A nanobody against the helical face of PhaE

The surface this nanobody covered was built from helices. It combined a broad greasy patch, rich in methionine and aromatic side chains, with an acidic stretch near the end of the chain. The target was PhaE, a poly(3-hydroxyalkanoate) polymerase subunit from Rhodospirillales, or possibly one domain of it.

Target sequence: MADVTLDVWQFVRLMVGMEETLSSHGGGRGSALKTLYDKWEDVWVDLDAKLVDLGKSDMDAFANLMMEQEVVLEDVSAGERALMVQELEKVLRQIKARLAKTDDPGDVEDLSFERDELTLVIRSLSKQKG

Starting nanobody: QVQLQESGGGLVQAGGSLRLSCAAAGRIFVTGLWGWFRQAPGKEREFVGTMIFNKISIYYADSVKGRFIISRDNAKNTVYLQMNSLKPEDTAVYYCAAVLKPPNDRKVKPYWGQGTQVTVSS

Modelled complex:
């Protein structure tokens, strides 16, 4: 069991990835992935509500939250980390596929940074002790 | 370095429609928020609608809900505001905004367009 720290960006990509996987398998995969999603759903709901509120009223505060806030996921088991890695690898494959198909310089830079950030997070989660 | 430019404003009769476009110039790393705001003469700038993380959450001000639609062209760095059933109360300068993480920079920054005038006559 160890704590995992993500920035807001990484956490959003993880939670969206899990939502997509759960919805594409007829309401959810076996209880392990759903249980993991539910473990952090309250954190996700609170973050989304805060981002919506700031986005309508205070763009500087929105930007600061995106840059400075960390999301600490407590007591993450080796099995839970493996599920996180699996979901992030799916997102990474999607980003690589989009990167291979686009010639828009803005998309290339955007997707390349997402690819690089996800790669670092996946390595960190995979390297962490069992 | 990132510049947002609105277009599509103009004069329209009440009940009519307009589509505003917001195009990004320069390199852009669109990963946070796209938004539309408006400012009527003598009033403070008010929120119209926002798209967070490319459609995860789309939220509208109550005054435009059901009439205005935010969309994005996935092939371009362009966001749209489709405005239907326009009322004289919708007359304002409309601004697009974005909160973006620029390439090669870890800072997340807000960017604003110059604004486009929408005038709705009765």
């Amino acid at each position: 069991m160890a704590d995992v720290t993500l920035d807001v960006w990484q956490f959003v990509r993880l939670m969206v990835g899990m939502e997509e996987t759960l919805s594409s398998h007829g309401g959810g995969r076996g209880s392990a992935l759903k249980t993991l999603y539910d473990k952090w759903e309250d954190v996700w709901v609170d973050l989304d509500a805060k981002l919506v509120d700031l986005g309508k009223s205070d763009m500087d505060a929105f930007a600061n939250l995106m840059m400075e806030q960390e999301v600490v996921l407590e007591d993450v088991s080796a099995g839970e980390r493996a599920l996180m890695v699996q979901e992030l690898e799916k997102v990474l494959r999607q980003i690589k596929a989009r990167l291979a198909k686009t010639d828009d310089p803005g998309d290339v830079e955007d997707l390349s940074f997402e690819r690089d950030e996800l790669t670092l997070v996946i390595r960190s989660l995979s390297k962490q002790k069992g | 370095q990132v510049q947002l430019q609105e277009s599509g404003g103009g004069l329209v009769q009440a009940g009519g429609s307009l589509r505003l476009s917001c195009a990004a110039a320069g390199r852009i790393f669109v990963t946070g928020l796209w938004g539309w705001f408006r400012q009527a003469p003598g009033k403070e700038r008010e929120f119209v609608g926002t798209m967070i993380f490319n459609k995860i959450s789309i939220y509208y001000a109550d005054s435009v809900k059901g009439r205005f639609i935010i969309s994005r062209d996935n092939a371009k760095n362009t966001v749209y505001l489709q405005m239907n059933s326009l009322k004289p109360e919708d007359t304002a300068v409309y601004y697009c905004a974005a909160v973006l993480k620029p390439p090669n920079d870890r800072k997340v920054k807000p960017y604003w367009g110059q604004g486009t005038q929408v005038t709705v006559s009765s």

Nothing was measured in a lab: structures and outcomes alike came from computer prediction. Residues are numbered straight along each chain, with no antibody scheme. Each round mutated the reference, meaning the best design so far, and was judged against it. Mutations always belong to the binder.

Round 1 tried T31V+F53W+V108T, with no real change in predicted binding. In CDR2, the binder's W53 kept the phenylalanine's contacts with target V12, L51 and M66 and also reached V8 and W9. Binder position 31 lost its faint touch on the target, while T108 lay against target A63 and M67 as the valine had. The reference stayed.

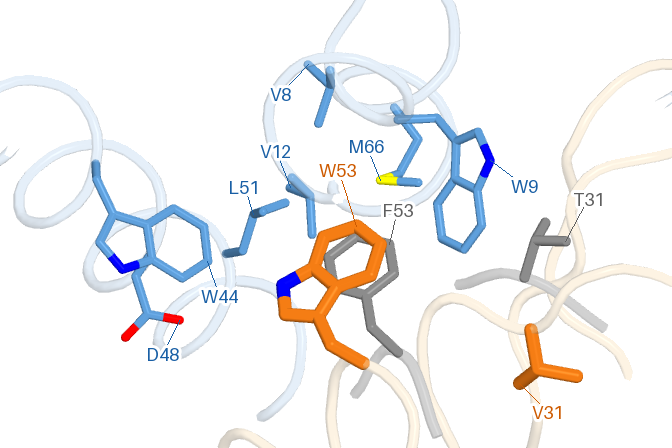
F53W and T31V near target V8, W9, V12, L51 and M66, with old side chains in gray, new ones in orange and target residues in blue. Only one of the repeated predictions is pictured each time, with dashes for its possible hydrogen bonds; only those that persist from model to model count as bonds in the text.

The A98E+R106V variant was predicted to bind worse and was dropped. In CDR3, A98 had only grazed target M59, and R106 had no stable partner. The variant could not be placed on the target with confidence. A charge beside the methionine may have been unwelcome, but neither mutation was tested alone.

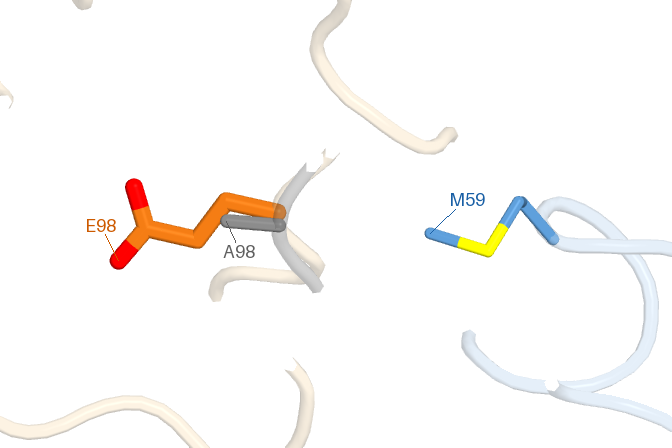
A98E beside target M59, with the variant overlaid on the earlier pose.

Carrying G32Y, the modelled complex appeared more stable, and this became the reference. The CDR1 glycine had merely brushed target W9, F62 and M66, whereas tyrosine packed against them. The ring probably filled space over these nonpolar side chains that glycine had left empty.

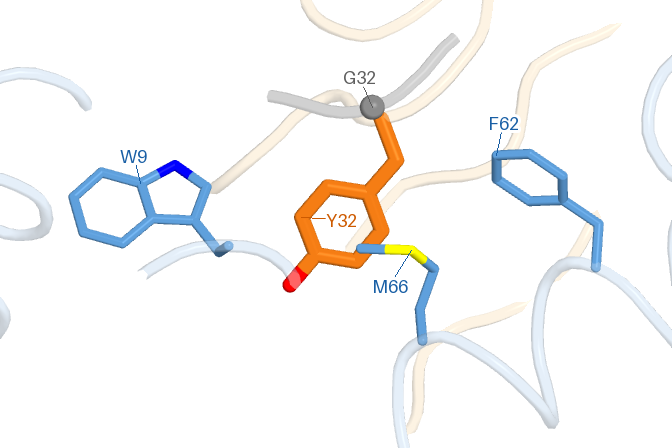
G32Y with target W9, F62 and M66.

Next came L33I+R106Y, which left predicted binding about where it was. Isoleucine covered target G55, M59 and F62 just as leucine had, and binder position 106 still only skimmed target M67. CDR2 lost some contacts, including the hydrogen bond from its S57 to target D48. Neither mutation was kept.

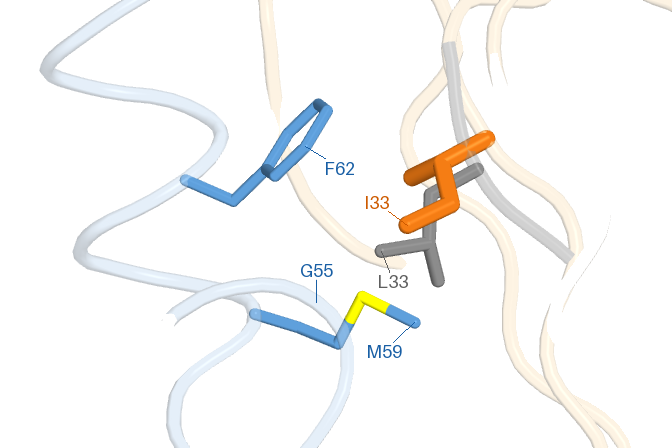
L33I with target G55, M59 and F62.

The V30R variant was a keeper, with better predicted binding. The CDR1 valine had rested on target F113. Arginine instead lay against target W9 and formed a salt bridge with E114, although binder R27 lost its bridge to target E109. Arginine plausibly suited this border because its long stem can cover a ring while its charged tip reaches an acid.

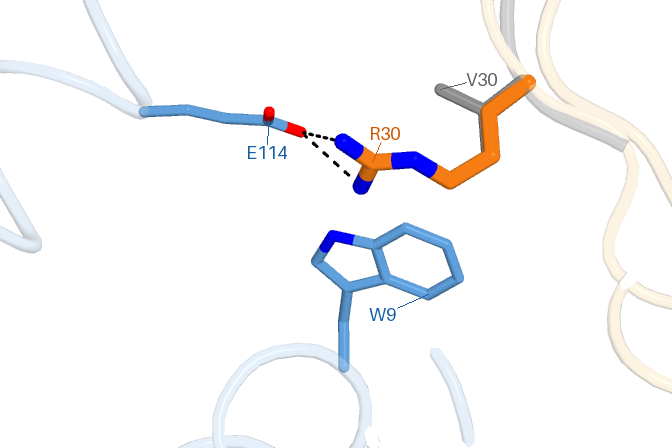
V30R with target W9 and E114, the old binder overlaid on the new pose.

With F53P, the complex was computed to be about as stable as the reference, which stayed in place. Phenylalanine had packed against target W9, V12, L51 and M66, yet proline made no lasting contact, and neighbouring CDR2 contacts went too. The contacts do not explain why this cost so little.

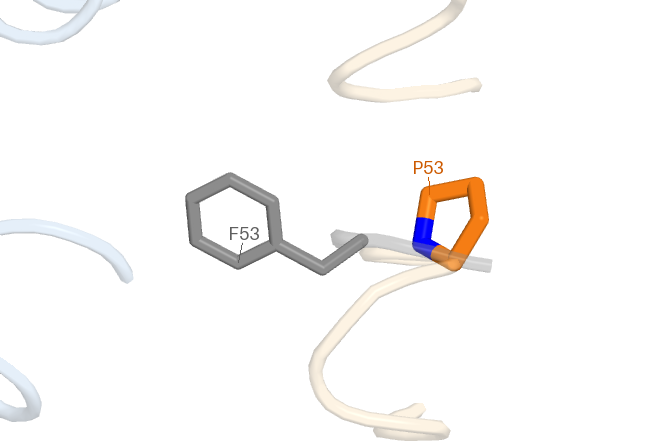
F53P, the old binder overlaid on the new pose, with no target residue close enough to draw.

Round 7 combined I28G+N54M+V108T. It helped predicted binding and became the reference. Binder positions 28 and 54 had made no consistent contact; now the G28 backbone hydrogen-bonded to target E109, and M54 settled against target W9, V12, L51 and M66, a natural setting for a flexible, greasy side chain. T108 kept the valine's partners.

The pose also shifted. Binder R30 traded target W9 and E114 for F113, and binder K55 gained a salt bridge to target D48. With so much moving, no single mutation could take the credit.

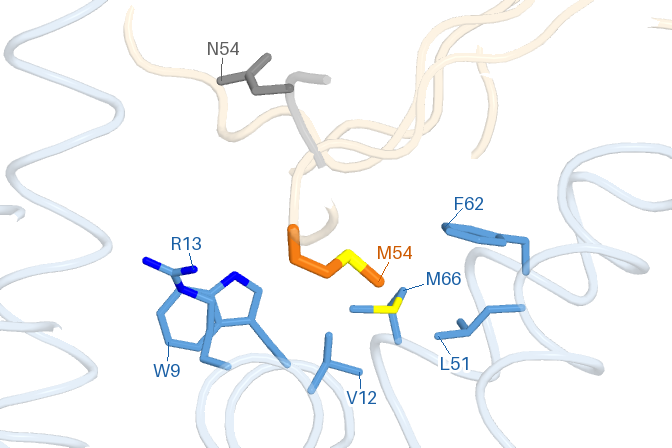
N54M with target W9, V12, L51, F62 and M66, the old binder overlaid on the new pose.

The Y32W+Y59F+V99P variant was predicted to bind far worse and was discarded. Binder W32 added target M67 to the tyrosine's partners, and binder F59 added target K56. In CDR3, however, V99 had covered target M59, F62 and A63, and proline retained only A63. Uncovering that greasy centre was a plausible cause, though the other mutations could have contributed.

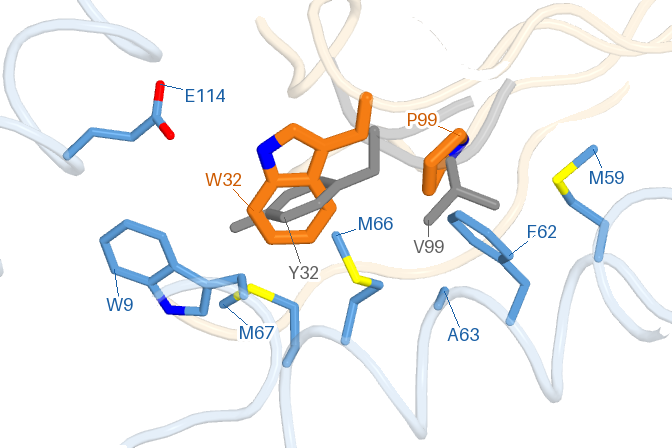
Y32W and V99P with target W9, M59, F62, A63, M66 and M67, the old binder overlaid on the new pose.

Carrying I52N+P110A, the predicted complex looked more stable, so both went forward. Binder position 52 gave up its packing on target V52 and F62, while the new alanine in CDR3 touched target M59 and D60 as proline had. Elsewhere, binder R27 gained packing on target E109 and binder R30 on target W9, while M54 and T108 of the binder each lost some contact. The mutated residues' own contacts offered no clear reason for the gain.

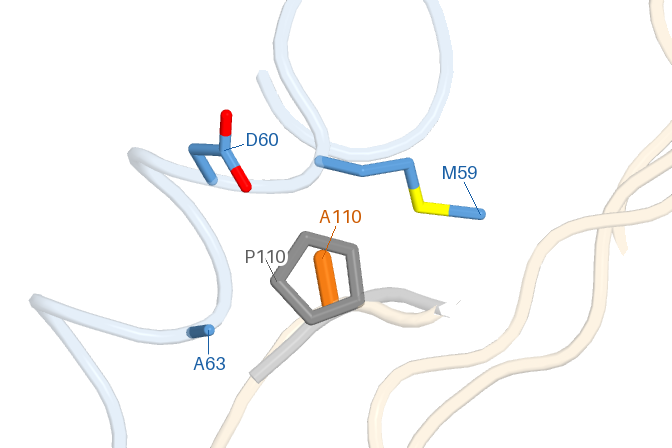
P110A with target M59, D60 and A63.

Round 10 tested L33D, which hurt predicted binding and was not kept. Leucine had spanned target G55, M59 and F62, but aspartate held only F62, and the salt bridge between binder R27 and target E109 was lost. A short, charged side chain was probably a poorer match for this nonpolar spot.

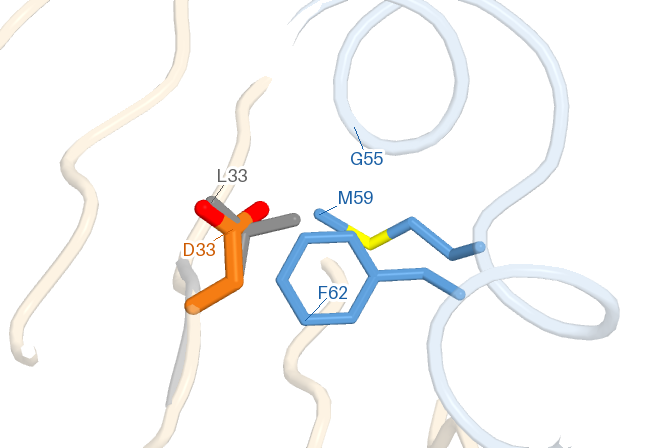
L33D with target G55, M59 and F62.

The K55T+P103R variant was predicted to bind better and took over as the reference. In CDR2, threonine gave up the lysine's salt bridge to target D48 but kept W44 and added V16. In CDR3, proline had hardly reached target F113, whereas arginine packed against it and formed a salt bridge with D116. This echoed the ring-and-acid pairing seen with V30R, though either mutation might have driven the gain.

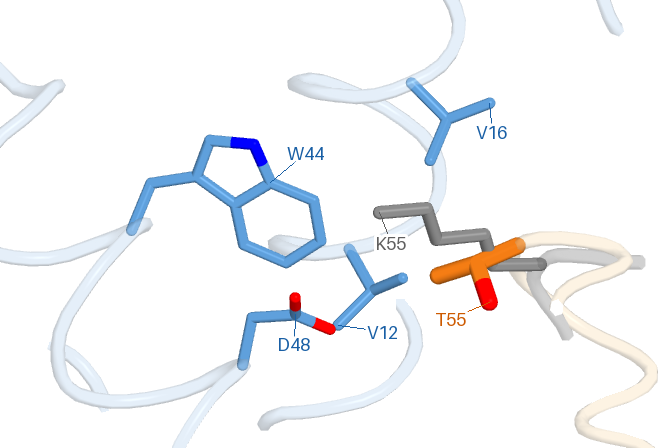
K55T with target V12, V16, W44 and D48.

With L33Y+G35M+K109Y, the modelled complex appeared far less stable, and the reference stood. Binder L33 had sat on target G55, M59 and F62, while binder G35 and K109 had lightly touched target M59 and A63, respectively. No reliable pose emerged for the variant. The added bulk may have crowded the helix, but the culprit was not isolated.

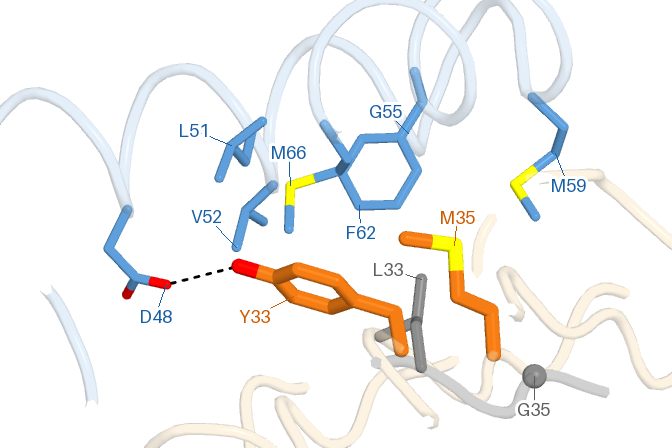
L33Y and G35M with nearby target residues, including G55, M59 and F62.

Round 13 applied L33D to the updated reference. Predicted binding fell sharply, and the mutation was rejected. Aspartate stayed against target M59 and F62, losing only G55. So small a change in contacts hardly explained the drop, which may have reflected the cost of shielding a charge from water.

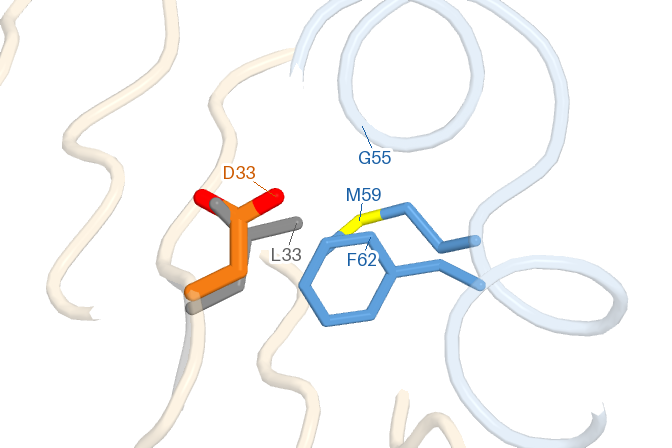
L33D beside target G55, M59 and F62.

The Y59L variant brought neither gain nor loss in predicted binding and was set aside. In CDR2, leucine kept the tyrosine's contact with target V52 but not K56. Binder T55 also left target W44, while binder K101 found target F113. The aromatic ring seemed dispensable here.

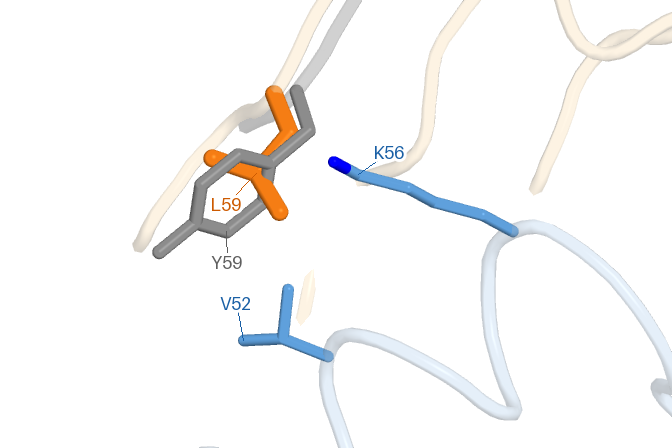
Y59L with target V52 and K56.

Carrying L33D+P102D, the complex was predicted to be about as stable as the reference and did not replace it. Aspartate at binder position 33 retained only target F62, and position 102 still just grazed target F113. Binder K101 gained packing on F113 and a salt bridge to target E117, while binder K107 and W112 lost target M67 and M59, respectively. The new K101 contacts may have offset the penalty of L33D, but P102D was never tried alone.

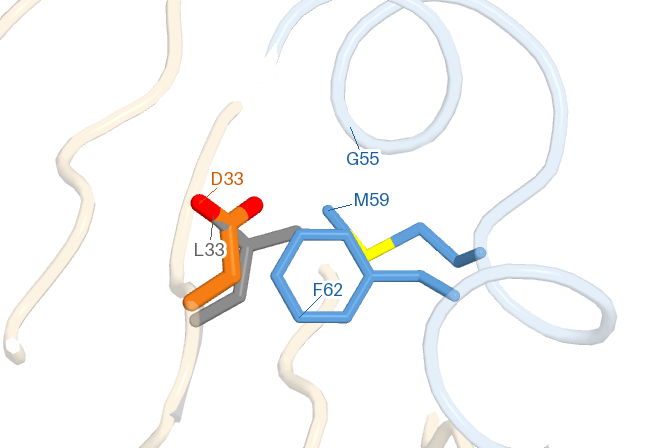
L33D against target G55, M59 and F62.

The best design overall was the one from round 11, carrying I28G+V30R+G32Y+I52N+N54M+K55T+P103R+V108T+P110A. It had a confidently modelled interface and was predicted to bind far better than the starting nanobody.

Final nanobody: QVQLQESGGGLVQAGGSLRLSCAAAGRGFRTYLWGWFRQAPGKEREFVGTMNFMTISIYYADSVKGRFIISRDNAKNTVYLQMNSLKPEDTAVYYCAAVLKPRNDRKTKAYWGQGTQVTVSS

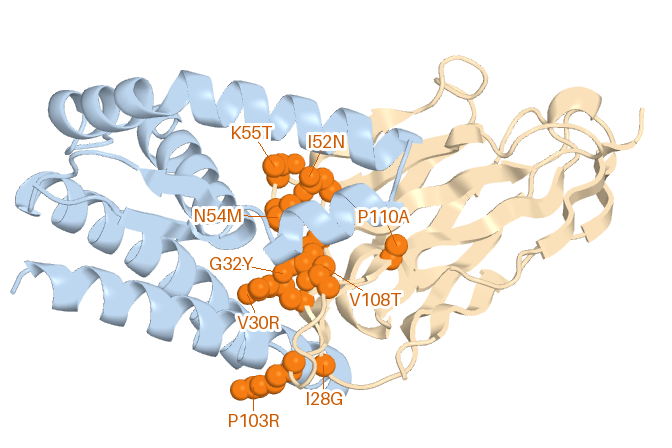
The final complex, with the target in pale blue, the binder in pale orange and side chains that differ from the start as orange spheres.

For this target, the predictions favored nonpolar cover over the helix bearing M59, F62 and A63, supplied by binder L33 and V99, with framework F37 and W112 also on target M59. They favored tyrosine at binder position 32, against target W9 and M66, and the best design added a methionine at 54 beside it. On the acidic side, they favored arginine at binder position 30 and, as part of a pair of mutations, at 103. Both ended up on target F113, bridging to E117 and D116, respectively, while the CDR1 backbone hydrogen-bonded to target E109 and D110.

Binder positions 53 and 59 could lose their rings with little predicted effect. The clearest thing to avoid was aspartate at 33, which fared worse whenever it was tried alone. Extra bulk at 33 and 35, glutamate at 98 and proline at 99 also deserve caution, though each was seen only alongside other mutations.